# Shaping a nanobody against an XRE-family regulator

The target is a Xanthomonadales transcriptional regulator with an XRE-family HTH domain.

Target sequence: MNQGELRVLASVSARNADDQTLRLCASEEEAIAVSLRLSGCHQTEIAKRMGISGAYLTMLKKGERTLTVKMARRLIEATGWNLVRQYRDLQSALRAAQGRPREMDRISYIASFSEAA

Starting nanobody, numbered sequentially along the chain: QVQLVESGGGSVQAGGSLRLSCAASGSFDFKFMAGWFRQAPGKEREGVAALLSIFERTYYANSVKGRFTVSLDNAKNTVYLQMNSLKPEDTALYYCAADSKLTTNPLRPEEYAYWGQGTQVTVSA

The two are predicted to dock like this:
């Protein structure tokens, strides 16, 4: 995710998941599913808020459709949770660290994102 | 105010089965983290089984894998522990625990804020 995409996601007001919830996510698809469960709303209501069909939302959960930046924003707005943005930020930071002689302590790096709020 | 209440304990012969239940009072939601723990006299409290419902993941101590099953009934807001093929070594006071925070180590008792009073399970040879 590039800088412009990060800025678009950062402009959406919602709750942050805690560090342990973020660390438990194994994939973006899991972050989508967990966001839906955290919302406490039925999936059909979330799909309505996002302006998509329930079937399309199911395909996003399964990884059968790409979660675009605009669709990620709608998911955050509909669920009230930043988790997919948090997951993408973590993945982006991990990719940026790959070319260094020594990889940063992953736990320390996650903590610095939490403190930046 | 959250209260967790265990039930279903009792005495059974080795090879038997019991099903423990844990109900929450008030508006508590088991969707985050729930666990079963046990403590035999003179021993430390140990994790038995745990459920991270929003990740659809279960965790079991090696000593109970294949014999015990943890589950959640969302409609009843009740967590269960089905205990099959019970052994005398399973004799202990069993506790339900829960937390609204998640952890990567859900079988550790220090990760939980809310605890029940416990229900006794006694397995005779």
């Amino acid at each position: 995710m590039n800088q412009g995409e990060l800025r678009v996601l950062a402009s959406v007001s919602a709750r942050n998941a805690d560090d342990q919830t973020l660390r438990l996510c194994a994939s973006e698809e899991e972050a989508i599913a967990v966001s839906l469960r955290l919302s406490g709303c039925h999936q059909t209501e979330i799909a309505k808020r996002m302006g998509i069909s329930g079937a399309y939302l199911t395909m996003l959960k399964k990884g059968e459709r790409t979660l675009t930046v605009k669709m990620a924003r709608r998911l955050i707005e509909a669920t009230g949770w930043n988790l997919v943005r948090q997951y993408r930020d973590l993945q982006s930071a991990l990719r940026a660290a790959q070319g260094r002689p020594r990889e940063m302590d992953r736990i320390s790096y996650i903590a610095s994102f939490s403190e930046a709020a | 105010q959250v209260q967790l209440v265990e039930s279903g304990g009792g005495s059974v012969q080795a090879g038997g089965s019991l099903r423990l239940s844990c109900a929450a009072s008030g508006s508590f939601d088991f969707k985050f983290m729930a666990g079963w723990f046990r403590q035999a006299p003179g021993k430390e409290r140990e994790g038995v089984a745990a459920l991270l419902s929003i990740f659809e993941r279960t965790y079991y101590a090696n000593s109970v894998k294949g014999r015990f099953t943890v589950s959640l009934d969302n409609a009843k807001n009740t967590v269960y522990l089905q205990m099959n093929s019970l052994k005398p070594e399973d004799t202990a006071l069993y506790y339900c625990a829960a937390d609204s925070k998640l952890t990567t180590n859900p079988l550790r008792p220090e990760e939980y804020a809310y605890w029940g009073q416990g229900t006794q399970v006694t397995v005779s040879a």

All structures and binding effects here are computed rather than measured.

## CDR2 and CDR3 at target L24 and R37

Round 1. The binder's L52 rests on target L24, and its L102 on target T21 and L24. Do L52P and L102Y together improve complementarity at the interface?

Prediction: No, binding worsens greatly, and the starting design remains the baseline. No reliable bound structure emerges. Proline may distort CDR2, or tyrosine may be too bulky for its site.

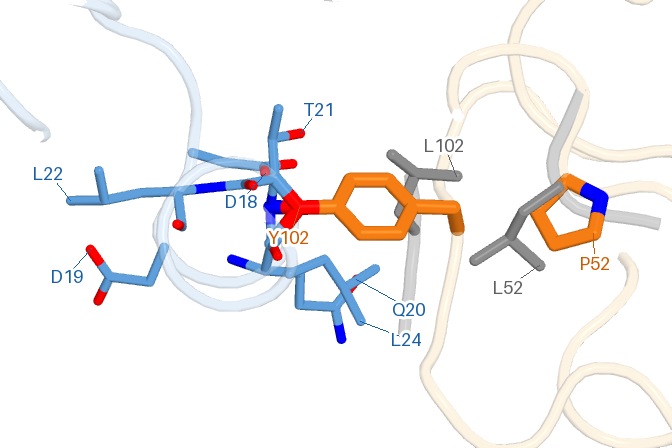
L102Y and L52P near target Q20, T21 and L24, with old side chains gray, new ones orange and target residues blue. Only one of the repeated predictions is pictured each time, with dashes for its possible hydrogen bonds; the text goes by what most predictions agree on, which may be fewer bonds.

Round 2. The binder's I54 lies against target R37 and L38, with a backbone hydrogen bond to R37. Should you expect I54S to boost binding?

Prediction: No, expect a decline. Serine keeps the hydrogen bond and the L38 contact but stops packing against R37. Binder T103 and T104 gain hydrogen bonds to target Q20, apparently too little to repay the lost nonpolar surface.

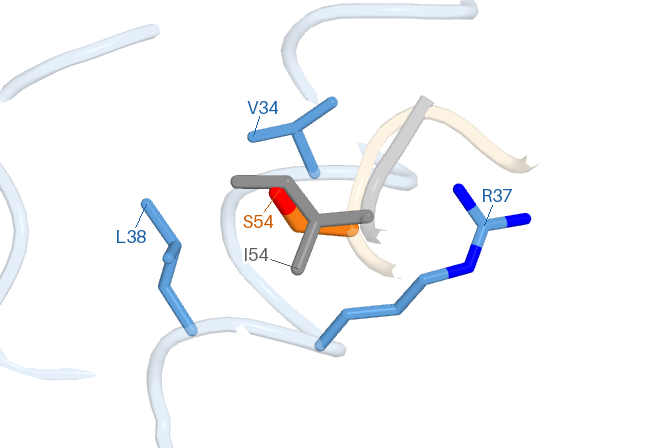
I54S beside target V34, R37 and L38.

Round 3. Binder I54 meets target R37 and L38, while binder E56 leans on R37 and forms a salt bridge with it. What do I54L and E56R do to binding?

Prediction: They strengthen it, and both enter the baseline. L54 keeps isoleucine's contacts and also reaches target V34. R56 lies against target R37 despite their like charges. Better hydrophobic fit may outweigh the lost salt bridge, though neither substitution is tested alone.

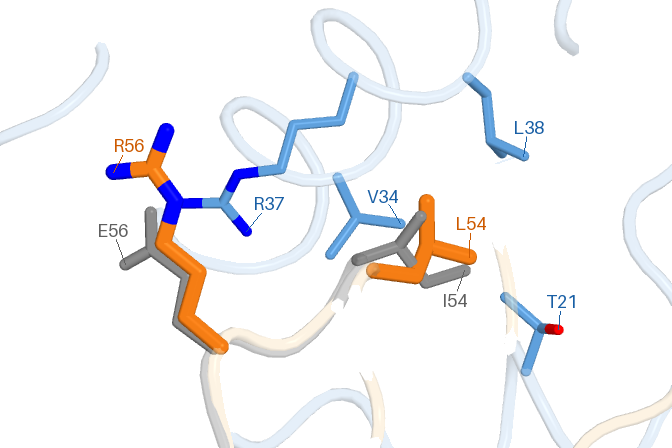
I54L and E56R near target V34, R37 and L38, with the old binder overlaid on the new pose.

Round 4. Binder R57 forms a salt bridge with target E30 and a hydrogen bond to the target's L24 backbone; binder L102 covers target T21 and L24. Would you keep or drop a variant with R57W and L102I?

Prediction: Drop it; binding suffers badly. The nanobody cannot be placed with confidence. Tryptophan cannot replace arginine's salt bridge, a plausible cause, although isoleucine may contribute.

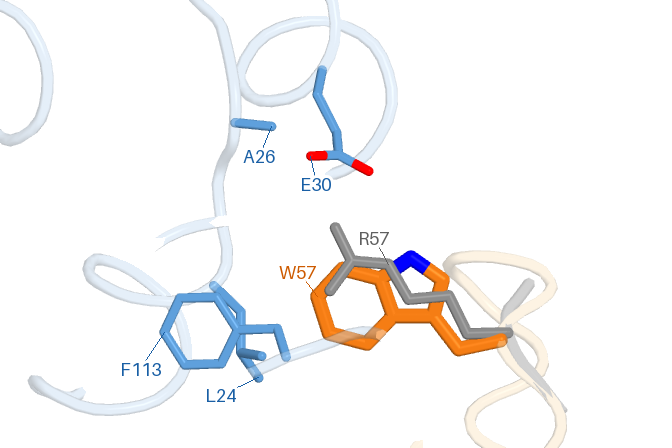
R57W overlaid on the baseline pose, near target L24, A26 and E30.

## The rim and the patch around target Q20

Round 5. Binder D29 and S53 make no steady target contact, while T104 sits against target L24. With D29N, S53P and T104S, does binding match, exceed or fall short of the baseline's?

Prediction: It exceeds it, and all three carry forward. P53 only grazes target R37, and S104 target L24. Binder L52 loses its packing with target L24, and binder L54 with target V34. These contacts do not explain the gain; proline might steady CDR2.

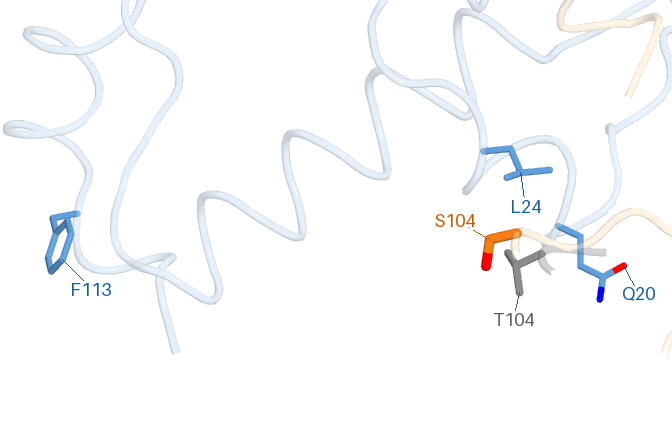
T104S near target Q20, L24 and F113.

Round 6. Binder K31 brushes target R37 and L38, and binder R56 lies against the similarly charged R37. Do K31I and R56D improve complementarity?

Prediction: No, binding worsens greatly. I31 has no steady contact, yet D56 forms a salt bridge with target R37 and binder L54 regains target V34. The contacts leave the decline unexplained, a warning against judging by charge pairing alone.

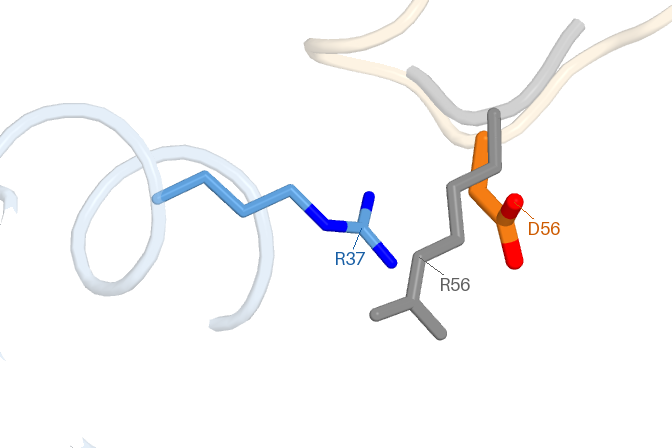
R56D beside target R37.

Round 7. Binder L102 rests on target T21 and L24. Should you expect L102V to boost binding?

Prediction: Yes, a boost is likely, and V102 joins the baseline. Valine holds both contacts and adds target Q20. Its shorter side chain may let CDR3 settle more snugly against this helix.

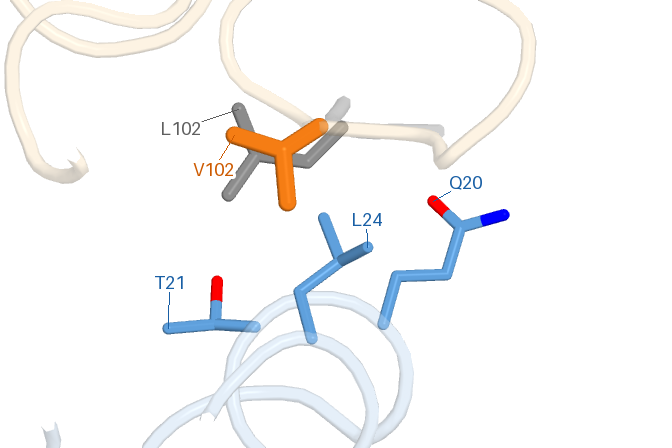
L102V beside target Q20, T21 and L24.

Round 8. Binder F32 contacts target L38, R57 bonds to target E30 and the L24 backbone, and S104 skims target L24. What do F32Q, R57Y and S104R do to binding?

Prediction: They weaken it sharply. Q32 only brushes target T21 and L38, and Y57 offers target E30 a hydrogen bond instead of a salt bridge. R104 meets target L24 and bonds to the target's R23 backbone, while V102 gains a backbone hydrogen bond to target Q20. These additions seem unable to replace the lost aromatic packing and charge pair.

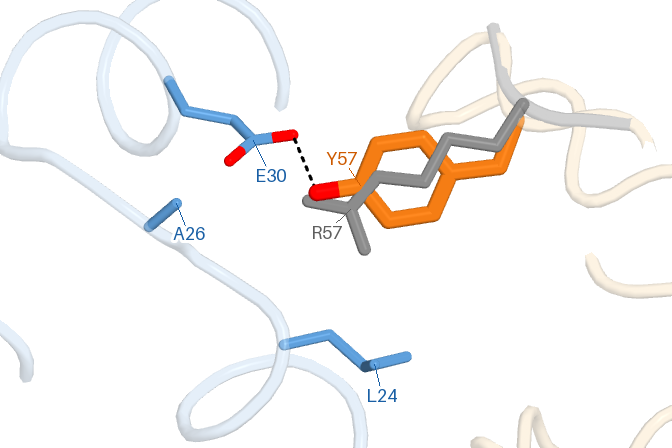
R57Y near target L24, A26 and E30.

Round 9. Binder F30 has no steady contact, V102 covers target Q20, T21 and L24, and S104 grazes L24. Would you keep or drop a variant with F30S, V102L and S104P?

Prediction: Either way; binding hardly shifts, so the baseline stays. S30 brushes target R37 and L38. L102 and P104 meet target L24, and L102 makes a backbone hydrogen bond to target Q20. Binder K31 gains a salt bridge with target D18 and K101 rests on target Q20, but F32 loses target L38. Gains and losses probably cancel.

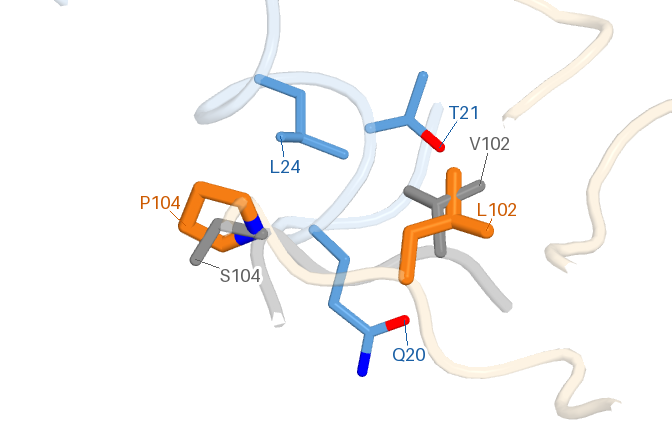
V102L and S104P near target Q20, T21 and L24.

Round 10. Binder R56 adjoins target R37, R57 bonds to target L24 and E30, and V102 covers target Q20, T21 and L24. With R56I, R57P and V102I, does binding match, exceed or fall short of the baseline's?

Prediction: It falls far short, with no dependable bound arrangement. Proline cannot make arginine's side-chain bonds and may bend CDR2, though the other substitutions could share the blame.

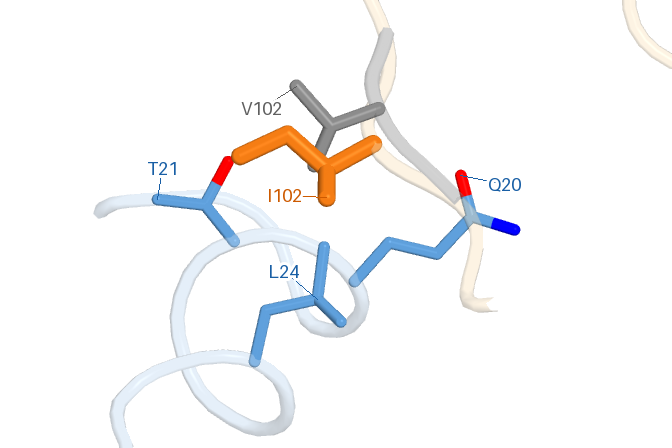
V102I overlaid on the baseline pose, near target Q20, T21 and L24.

Round 11. Binder M33 and E110 lack steady target contacts, and K101 lightly touches target D18 and Q20. Do M33L, K101G and E110S improve complementarity?

Prediction: No, binding worsens. None of the new residues holds a target contact. The cost may be indirect, such as glycine loosening CDR3, or may reflect lost attraction to target D18.

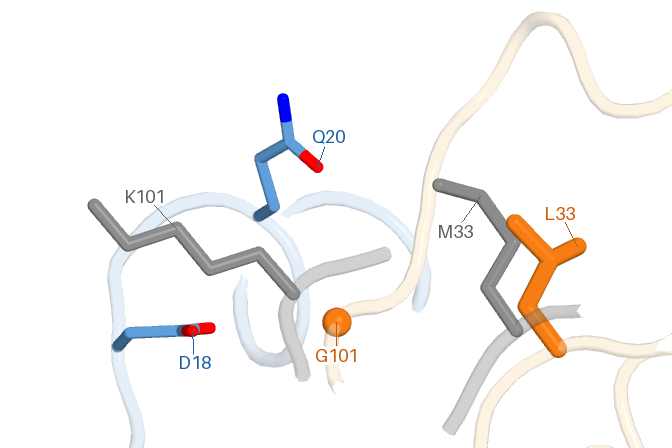
K101G and M33L, shown with target D18 and Q20.

## Along the target helix from E30 to L38

Round 12. In the current baseline, binder L54 nestles against target V34, R37 and L38, with a backbone hydrogen bond to R37. Should you expect L54R to boost binding?

Prediction: No, expect a steep decline. No trustworthy complex emerges. A long, positive side chain probably suits neither the hydrophobic patch nor the neighboring target R37.

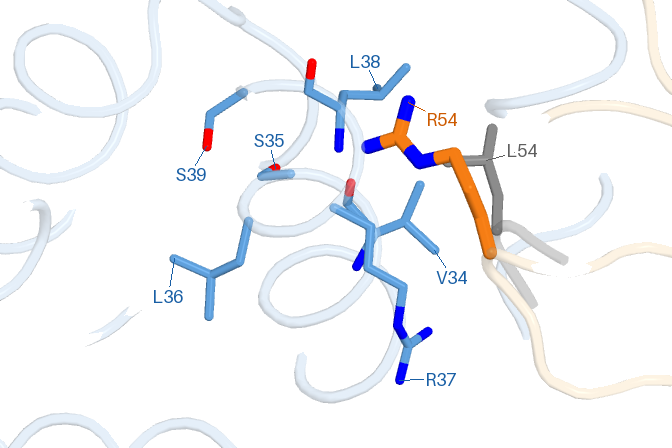
L54R overlaid on the baseline pose, near target V34, R37 and L38.

Round 13. Binder K31 now grazes only target L38, and R56 still adjoins target R37. What do K31I and R56D do to binding in a baseline carrying V102?

Prediction: They weaken it. I31 again lacks steady contact, and D56 merely brushes target R37, with no salt bridge. Two declines suggest that at least one of the replaced positive residues is useful.

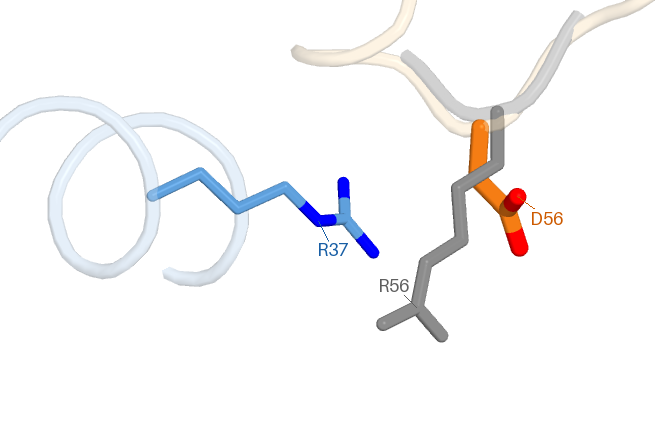
R56D next to target R37.

Round 14. Binder L54 covers target V34, R37 and L38, R57 bonds to target L24 and E30, and T103 skims target L24. Would you keep or drop a variant with L54I, R57Y and T103P?

Prediction: Drop it; binding suffers severely. Its placement is too uncertain to assign contacts. Losing R57 is again a suspect, but isoleucine's shape or proline's constraint on CDR3 could also matter.

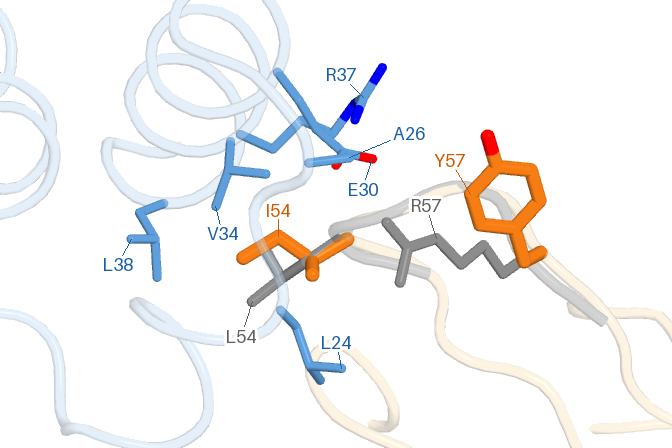
L54I and R57Y overlaid on the baseline pose, near target L24, E30, V34 and R37.

## Nonpolar contacts across both target helices

Round 15. Binder F55 spans target T21, L24, C25, E30 and V34; R56 adjoins target R37, and T103 grazes target L24. With F55L, R56A and T103E, does binding match, exceed or fall short of the baseline's?

Prediction: It falls far short. L55 misses target T21 and C25, and A56 scarcely reaches target R37, although E103 hydrogen-bonds to target Q20. Binder F32 loses target L38, and V102 loses target Q20 and T21. The aromatic ring may help seat the whole interface, but its effect is not isolated.

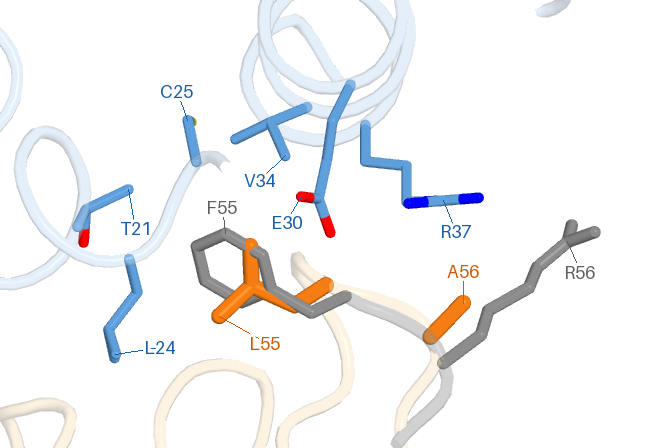
F55L and R56A near target T21, L24, C25, E30, V34 and R37.

Round 16. Binder K101 brushes target D18 and Q20, and S104 brushes target L24. Do K101S and S104L improve complementarity?

Prediction: No, binding worsens. L104 sits more fully against target L24, while S101 has no steady contact. As in round 11, losing the lysine may be the cost.

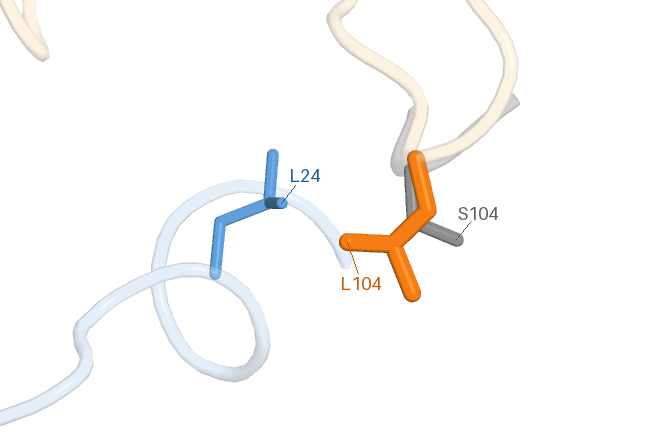
S104L beside target L24.

Round 17. Binder P53 grazes target R37, L54 covers target V34, R37 and L38, and V102 meets target Q20, T21 and L24. Should you expect P53E, L54P and V102H to boost binding?

Prediction: No, expect a large decline. E53 only skims target R37. P54 keeps the backbone hydrogen bond to R37 but packs against target L38 alone. H102 hydrogen-bonds to target T21 and retains target L24. Thinner packing in both loops is a plausible cause.

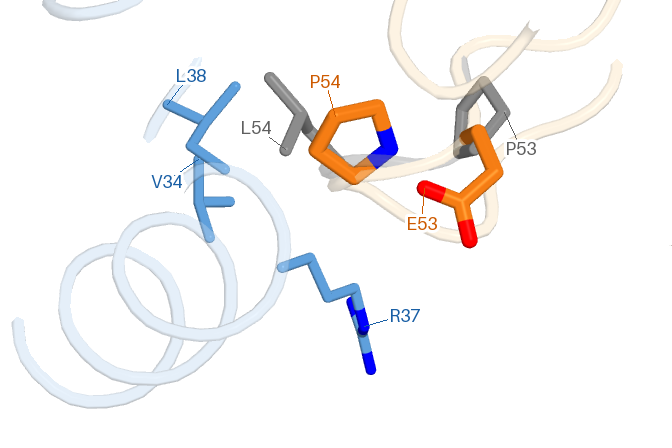
L54P and P53E near target V34, R37 and L38, with the old binder overlaid on the new pose.

## The whole interface

The best design is the baseline from round 7, carrying D29N, S53P, I54L, E56R, L102V and T104S. It is predicted to bind far better than the start, with a confidently modelled interface.

Final sequence: QVQLVESGGGSVQAGGSLRLSCAASGSFNFKFMAGWFRQAPGKEREGVAALLPLFRRTYYANSVKGRFTVSLDNAKNTVYLQMNSLKPEDTALYYCAADSKVTSNPLRPEEYAYWGQGTQVTVSA

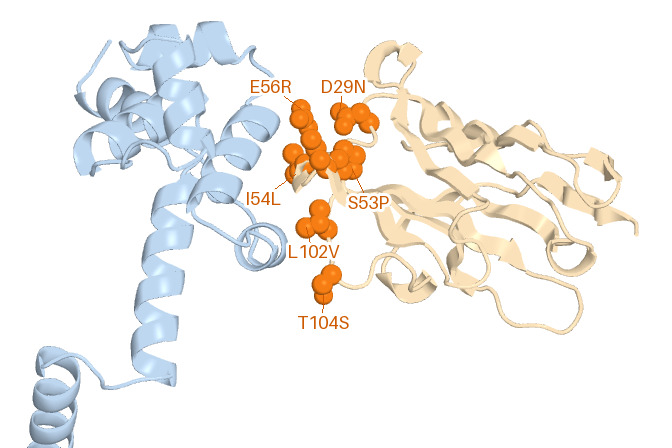
The final complex, with the target pale blue, the binder pale orange and side chains that differ from the start as orange spheres.

The predictions favor a hydrophobic center on the binder: leucine at 54 against target V34, R37 and L38, aromatic F55 across both helices, F32 on target L38, and compact valine at 102 against target Q20, T21 and L24. Beside it, they favor binder R57, which bonds to target E30 and the L24 backbone, and R56 alongside target R37. Support for binder F32, F55, R56 and R57 comes from contacts and combined substitutions only.

They disfavor a small polar or positively charged residue at binder position 54, and combinations that remove K31, R57 or K101. They give no reason to trade central packing for extra hydrogen bonds or to chase a salt bridge with target R37.